Student: Which surface of the target does this binder cover?

Tutor: It covers an exposed strand and the neighbouring loops of a type III secretion system chaperone from Prosthecomicrobium hirschii. Every structure and effect discussed here is predicted, with no binding measurements behind it.

Student: The target's sequence is: MAIEDLVKELGRQMNLPLALDRQRGCRLVFDERWTVDIETAEDREDRVYLTAPIGPVPAGTGAALLREMLSANLYGRGTAGAALALDPVRNAVVVQRILPADRLDFATFQRAIEDLIDAARTWRERFAAGDGTTANAAGADPAAFEASAIRV

The starting minibinder, 71 residues long, is: SKTEIFVERLPNGIVRVRIEFESGNVFVYEAREVKIYVAPVRDGSGDYLLLVVLIMINDRLEFVIFRVRPN

In silico complex, binder last:
């Protein structure tokens, strides 16, 4: 399905008139807590980018947190198939999934969004606990990714 | 629950939407084009409403979505 059709179908499932804007993006903000950006790049329409911000880089962030983030990226185990990244423009930590637009079906698209939100939730909670140890951030439980997260 | 929505048109043509939740949280959005949708949802957690503020800023679409308990 084309990305325009995927966004429309997501809107039908949510009972909302979702659409891509002129810059080929759609931003969803849930309860002012969870943001998902759905976008394509003008020069890379063969890709769909799903991005969820986690928060600003904490002041005084030590090497332990960065090591934990890098470890979580290995094979996508701690990020549900997405990647933790620094957005240098916003000076924030994000989780991002890149999907090939070719042969992207709705079930895959919806699951990727749900997994992205769950990863963002997990890591935002980890950042909020920031005074503590770092040992368990990479311990993803695939069963924790519920479809209900996208249904809001 | 007492979620209150106030909409006013400012003199310069900007629309201001203020949403006050029973929790005491207040959110304010200002844009030349703002639309509000309310969509009922039934799922495993029960009945609730999606309150959606659609904002157009510089040709970018933003859907601000709140889950609100009906009552």
């Amino acid at each position: 399905m084309a990305i325009e059709d995927l966004v429309k179908e997501l809107g039908r499932q949510m009972n909302l008139p979702l659409a891509l804007d002129r810059q080929r993006g759609c931003r969803l903000v849930f309860d002012e807590r969870w943001t998902v950006d759905i976008e394509t790049a003008e020069d890379r329409e063969d890709r769909v980018y799903l991005t969820a911000p986690i928060g600003p880089v904490p002041a005084g962030t030590g090497a332990a947190l960065l090591r934990e983030m890098l470890s979580a990226n290995l094979y996508g185990r701690g990020t549900a198939g997405a990647a933790l990244a620094l957005d240098p423009v916003r000076n924030a930590v994000v989780v991002q999934r890149i999907l090939p637009a070719d042969r992207l079906d709705f079930a895959t698209f919806q699951r990727a969004i749900e997994d992205l939100i769950d990863a963002a939730r997990t890591w935002r909670e980890r950042f909020a606990a920031g005074d503590g140890t770092t040992a368990n951030a990479a311990g993803a439980d695939p069963a924790a990714f519920e479809a209900s997260a996208i249904r809001v | 629950s007492k979620t209150e929505i106030f909409v006013e048109r400012l003199p310069n043509g900007i629309v201001r939407v203020r949403i006050e939740f029973e929790s005491g949280n207040v959110f304010v959005y200002e844009a030349r084009e703002v639309k509000i949708y309310v969509a009922p949802v039934r799922d495993g957690s029960g009945d609730y409403l999606l309150l959606v503020v659609l904002i157009m800023i510089n040709d970018r679409l933003e859907f601000v979505i709140f889950r609100v308990r009906p009552n």

How do they meet?

Tutor: The binder's fifth strand pairs with the target's strand, with backbone hydrogen bonds from L61, F63 and I65 to target R27, V29 and D31. This design is our first reference, and each trial mutates the current reference and is compared with it.

Student: Tell me if E33A/L61I compromises binding.

Tutor: Yes, predicted binding is compromised, and the variant has no reliable placement. Binder E33 has no steady contact, whereas L61 rests against target A19 and D21. Isoleucine branches closer to the backbone and may fit poorly there, though either mutation could be responsible.

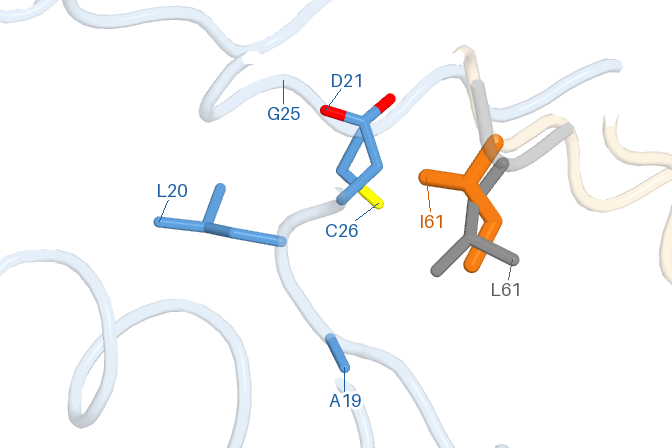
Binder L61I near target A19, D21 and C26, with the old side chain gray, the new one orange and target residues blue. In every panel, a dashed line is a polar contact in that particular model; some don't hold up in repeat predictions, and the text doesn't count them.

Student: How would F63L/I65L change engagement with the target?

Tutor: It greatly weakens predicted engagement, leaving the binder's position uncertain. In the reference, F63 nestles among target P17, L18, C26 and L28, and I65 lies against target L16 and F30. Both replacements are still hydrophobic, which suggests that size and shape matter too.

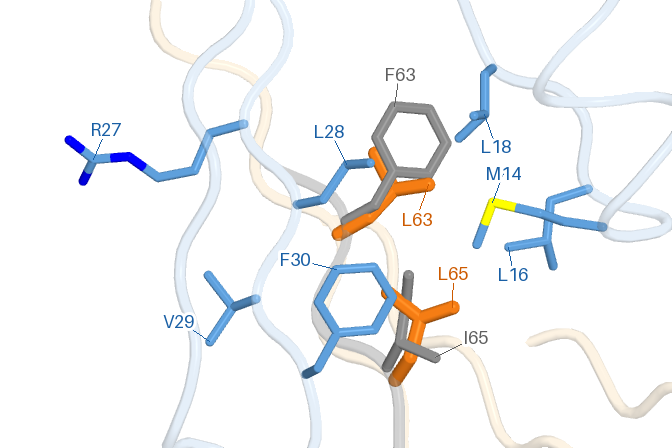
Binder F63L/I65L laid onto the reference pose, near target L16, L18, L28 and F30.

Student: Would P40N/F66H hurt how this binder sticks?

Tutor: Yes, it's predicted to hurt, and no dependable complex emerges. Binder P40 only grazes target N15, while F66 leans on target D31 and E32. A smaller, more polar ring may cover them less well, but losing proline could also alter the backbone.

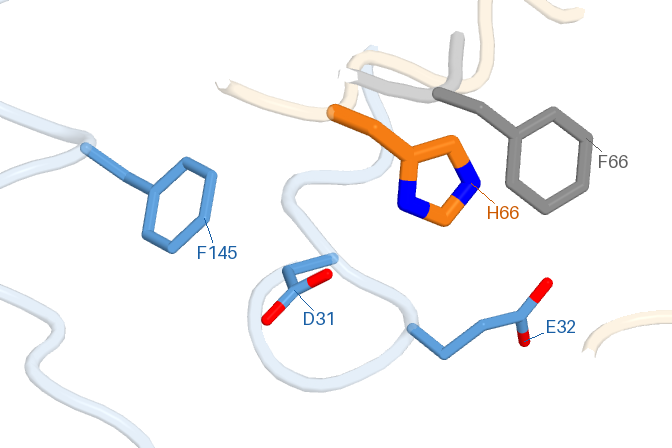
Binder F66H near target D31, E32 and F145.

Student: With D59H/F63E, is binding tightened or loosened?

Tutor: Greatly loosened, by the look of the prediction, with no clear docking position. Binder D59 normally touches target R22. I suspect F63E more, since it would put a charge against nonpolar target L18 and L28, but the two aren't separated.

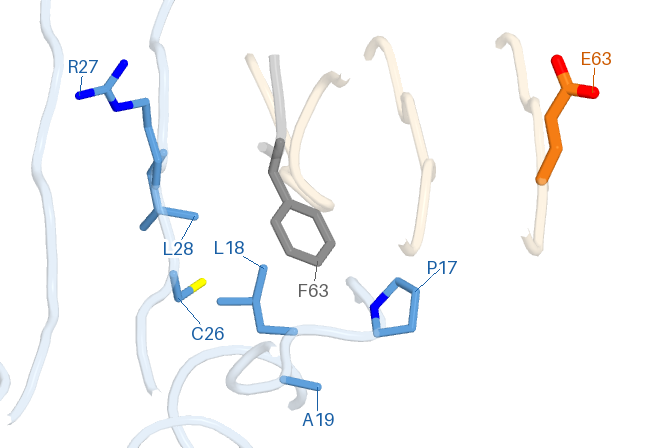
Binder F63E laid onto the reference pose, near target P17, L18, C26 and L28.

Student: Is A39S/I65N a gain, a loss or neutral for binding?

Tutor: A large predicted loss, and the new contacts can't be trusted. Binder A39 merely brushes target N15, but I65 covers target L16 and F30. A polar amide probably suits that oily patch badly, though serine may contribute.

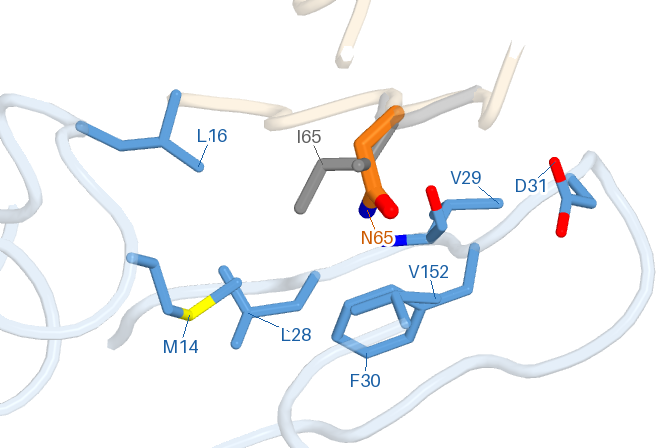
Binder I65N laid onto the reference pose, near target M14, L16 and F30.

Student: Up, down or flat: how does F27V/F63Y affect binding?

Tutor: About flat, as computed, so neither mutation is kept. Binder Y63 retains the ring's contacts and adds hydrogen bonds to the backbone of target P17 and A19. Binder V27 still touches target E32, but binder Y29 stops packing there. Gains and losses may cancel, or both mutations may matter little.

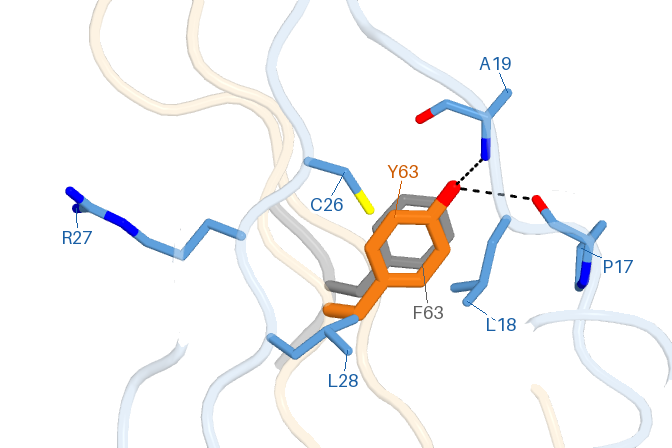
Binder F63Y near target P17, L18, A19 and L28.

Student: Tell me if F27H/R60N compromises binding.

Tutor: Yes, modelled binding suffers, and no convincing pose remains. In the reference, R60 forms a salt bridge with target D21 and a hydrogen bond to Q23, while F27 meets target E32. Short, neutral asparagine cannot make that bridge, which may explain part of the loss.

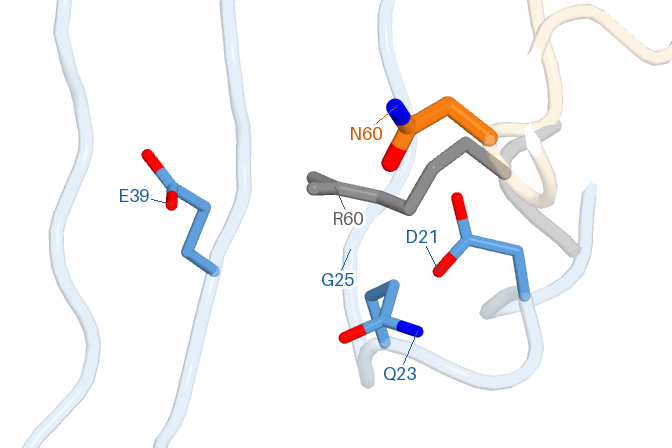
Binder R60N near target D21, Q23 and E39.

Student: How would V52W/F63V change engagement?

Tutor: It is expected to weaken it, with the bound arrangement unresolved. Tryptophan may crowd target L16, which binder V52 touches, while valine at 63 probably cannot fill the ring's space beside target L18 and L28.

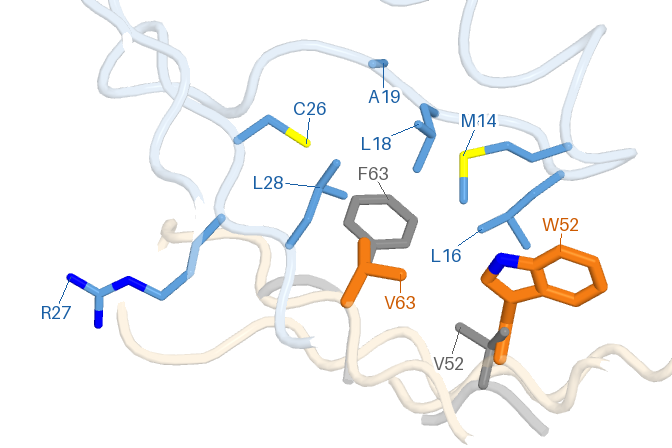
Binder V52W/F63V near target M14, L16, L18 and L28.

Student: Would D59P/F63T hurt the binder's grip?

Tutor: Yes, that is the prediction, and the binder can't be placed with confidence. Proline constrains the start of the pairing strand, beside target R22, and threonine removes the ring that meets target L18 and L28. Either could do harm.

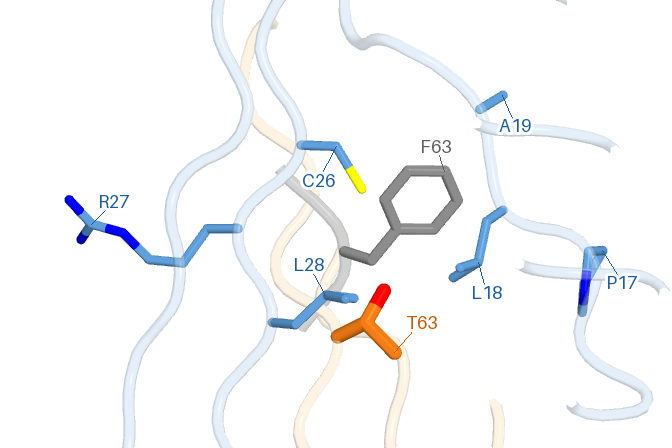
Binder F63T near target P17, L18, C26 and L28.

Student: Does F63Y/V64H tighten or loosen binding?

Tutor: It tightens predicted binding greatly, and this becomes the reference. Binder Y63 again hydrogen-bonds to the backbone of target P17 and A19. Where V64 hardly reached target V29 and E32, H64 lies against both and hydrogen-bonds to E32. Binder R60 also moves from target Q23 toward G25, C26 and R27. Since F63Y was neutral alongside F27V, histidine looks important, perhaps together with tyrosine.

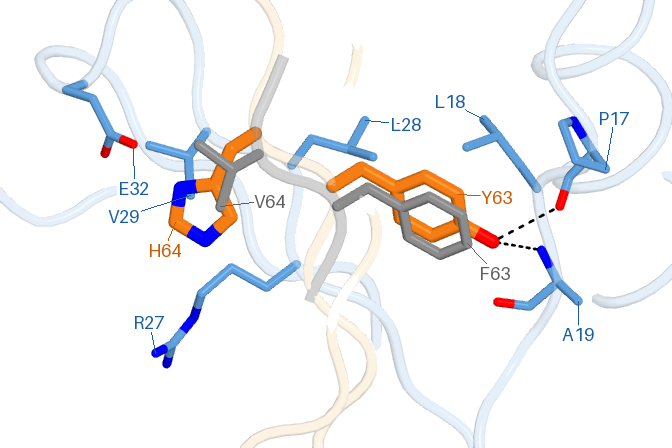
Binder F63Y/V64H near target P17, A19, V29 and E32.

Student: Label R60E/L61M as gain, loss or neutral.

Tutor: A predicted loss. Binder R60 has salt bridges with target D21 and E39, whereas E60 just touches target Q23. Binder M61 preserves leucine's backbone bonds, so reversing the charge beside acidic residues seems the likelier cause.

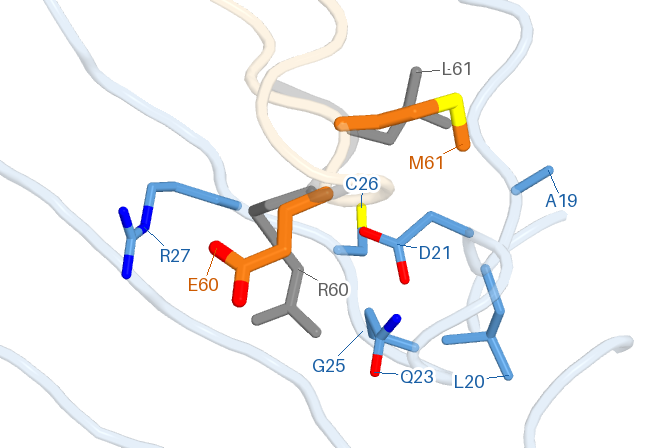
Binder R60E/L61M near target A19, D21, Q23 and R27.

Student: What would F27Y/I57A do to engagement?

Tutor: It greatly strengthens modelled engagement, and both mutations join the reference. Local contacts don't explain why: binder residue 27 touches target E32 before and after, and 57 has no steady contact either way. The pose shifts, however. Binder L49 now meets target M14 and L16, and binder L51 meets L16 as V52 leaves it. Better burial of this hydrophobic patch may be the benefit.

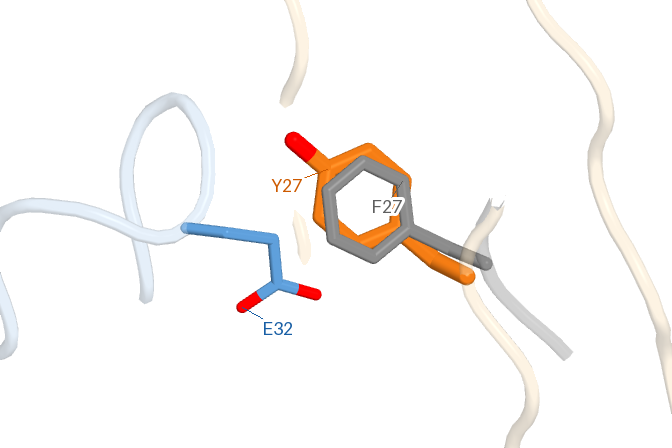
Binder F27Y near target E32.

Student: Does L61I/H64V send binding up, down or neither?

Tutor: Far down, in the prediction. Binder V64 gives up histidine's hydrogen bond to target E32, and I61 keeps its contact with target D21 but loses the backbone pairing with R27. The pose shifts too, taking binder L49 off target M14 and L16. Both mutations plausibly cost something.

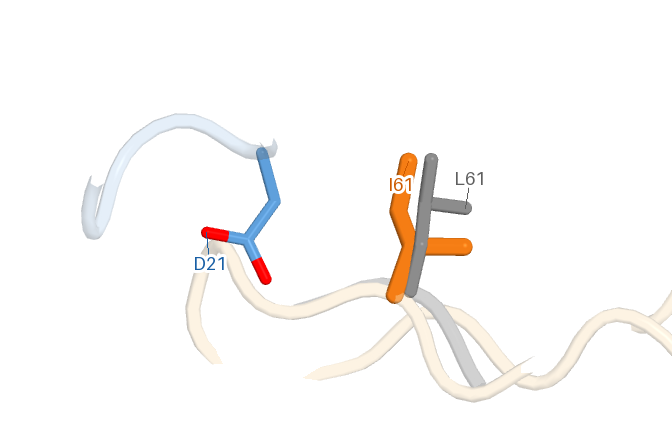
Binder L61I near target D21, with the old binder laid onto the new pose.

Student: Tell me if A39T/Y63F compromises binding.

Tutor: Yes, computed binding is weaker. Binder T39 adds hydrogen bonds to target N15, which alanine only rested against, but F63 lacks the hydroxyl that bonds to target A19. The binder also shifts, and its L49 and L51 leave target L16. These losses apparently outweigh the new bonds.

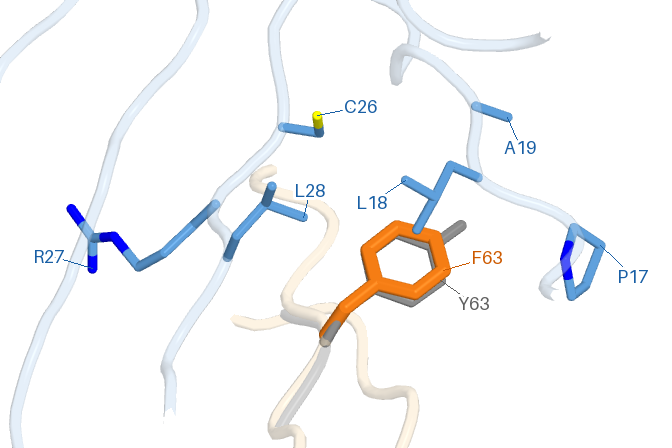
Binder Y63F near target P17, L18, A19 and L28, with the old binder laid onto the new pose.

Student: How would Y29H/D59V change engagement?

Tutor: It is predicted to weaken it sharply. Binder Y29 hydrogen-bonds to target E32, but the shorter H29 makes no steady contact, and binder H64 loses E32 as well. Binder V59 settles against target Q23, which aspartate only skimmed. The disruption around E32 is the likelier explanation.

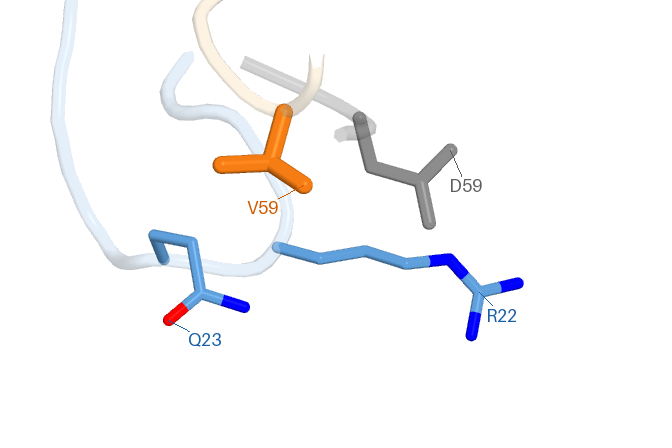
Binder D59V near target R22 and Q23.

Student: Would Y27F/L49F hurt how it sticks?

Tutor: No, little effect is expected, and the reference stays. Binder F27 still meets target E32, and F49 covers target M14 and L16 as leucine does. That patch seems to accept either hydrophobic side chain, and the hydroxyl at 27 looks dispensable in this combination.

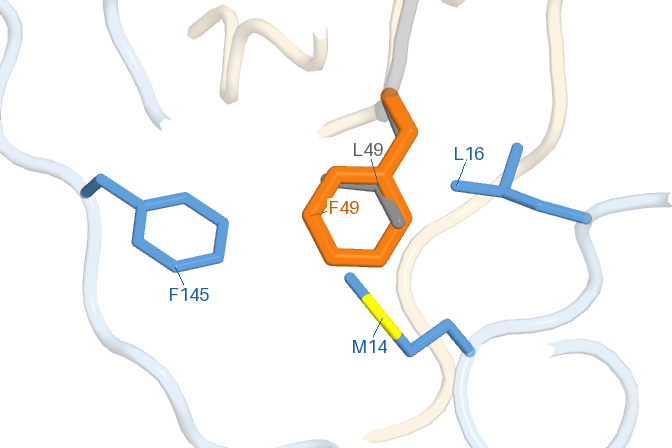
Binder L49F near target M14, L16 and F145, with the old binder laid onto the new pose.

Student: With Y27N/H64V, is binding tightened or loosened?

Tutor: Much loosened, as modelled. Binder N27 trades ring packing for a hydrogen bond to target E32, but V64 loses its own bond there and scarcely reaches target V29. Binder L49 and L51 also leave target L16. Both trials containing H64V fare very badly, which supports a role for histidine without isolating it.

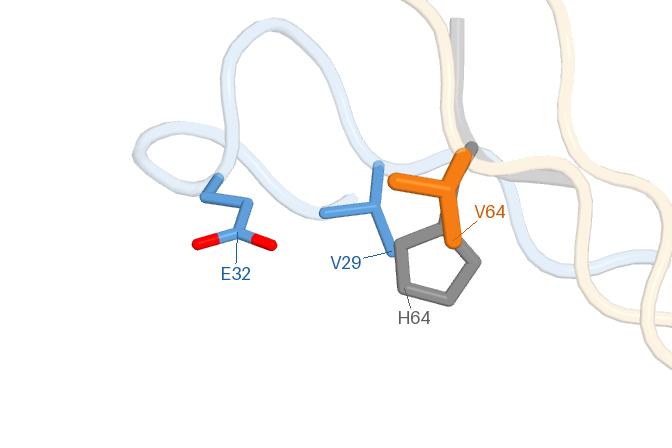
Binder H64V near target V29 and E32.

Student: Gain, loss or neutral for F6P/L61I?

Tutor: A large computed loss. Binder I61 again loses the backbone pairing with target R27, and the shifted pose pulls binder L49 and L51 off target L16. Binder position 6 has no steady contact before or after, but proline in a strand could disturb the fold.

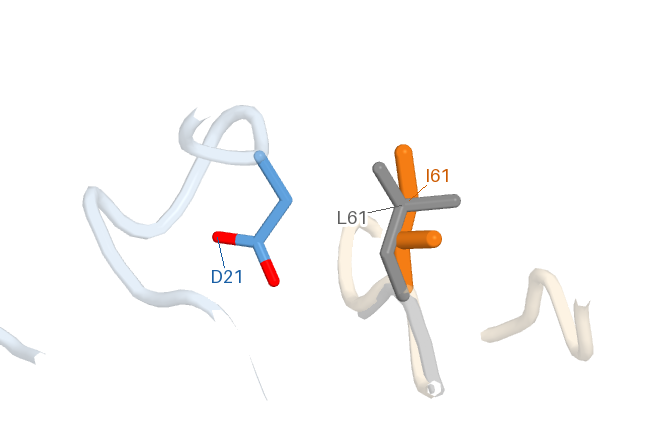
Binder L61I near target D21, with the old binder laid onto the new pose.

Student: Up, down or flat for Y27F/L51F?

Tutor: Predicted binding goes down. Binder L51 sits against target L16 and P17, while F51 makes no lasting contact, and binder L49 loses target M14 and L16. Binder F27 still touches target E32. Y27F was tolerated alongside L49F, so the bulkier ring at 51 is the stronger suspect.

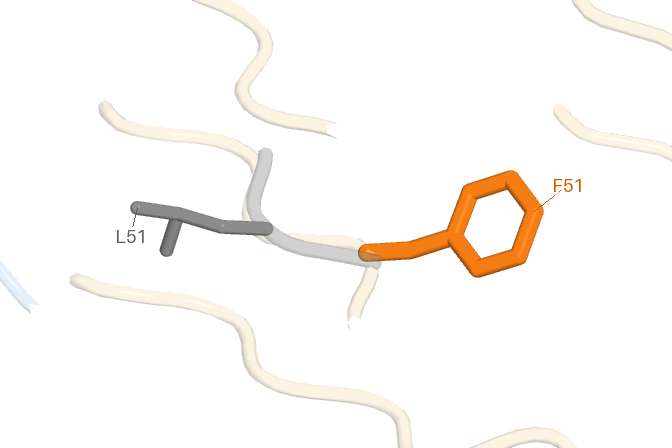
Binder L51F, with the old binder laid onto the new pose and no target residue close enough to draw.

Student: Which design comes out best overall?

Tutor: The one carrying F27Y/I57A/F63Y/V64H, which has a confidently modelled interface and is predicted to bind far better than the start. Its sequence is: SKTEIFVERLPNGIVRVRIEFESGNVYVYEAREVKIYVAPVRDGSGDYLLLVVLIMANDRLEYHIFRVRPN

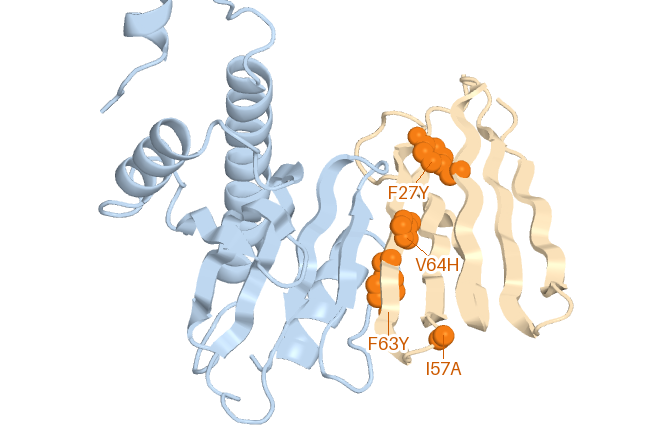
The whole final complex, with the target pale blue, the binder pale orange and the side chains changed by F27Y/I57A/F63Y/V64H as orange spheres.

Student: So what does this target want from a binder?

Tutor: The predictions favor a strand that pairs with target R27, V29 and D31. Because the mutations come in pairs, side-chain preferences are inferences. On the binder, position 63 seems to need an aromatic ring against target L18 and L28, preferably tyrosine, whose hydroxyl reaches the backbone of target A19. Isoleucine at 65 suits target M14, L16 and F30, and leucine at 61 maintains the pairing.

Around target E32, they favor binder H64 and Y29 as hydrogen-bond partners, with rings at 27 and 66. Over target M14 and L16, they favor leucine or phenylalanine at binder 49, supported by leucine at 51. Arginine at binder 60 fares better than the variants with asparagine or glutamate, although it ends up near the like charge of target R27.

The changes to avoid in the binder, going by these predictions, are nonaromatic residues at 63, leucine or asparagine at 65, isoleucine at 61, valine at 64, histidine at 29, phenylalanine at 51 and new prolines in strands.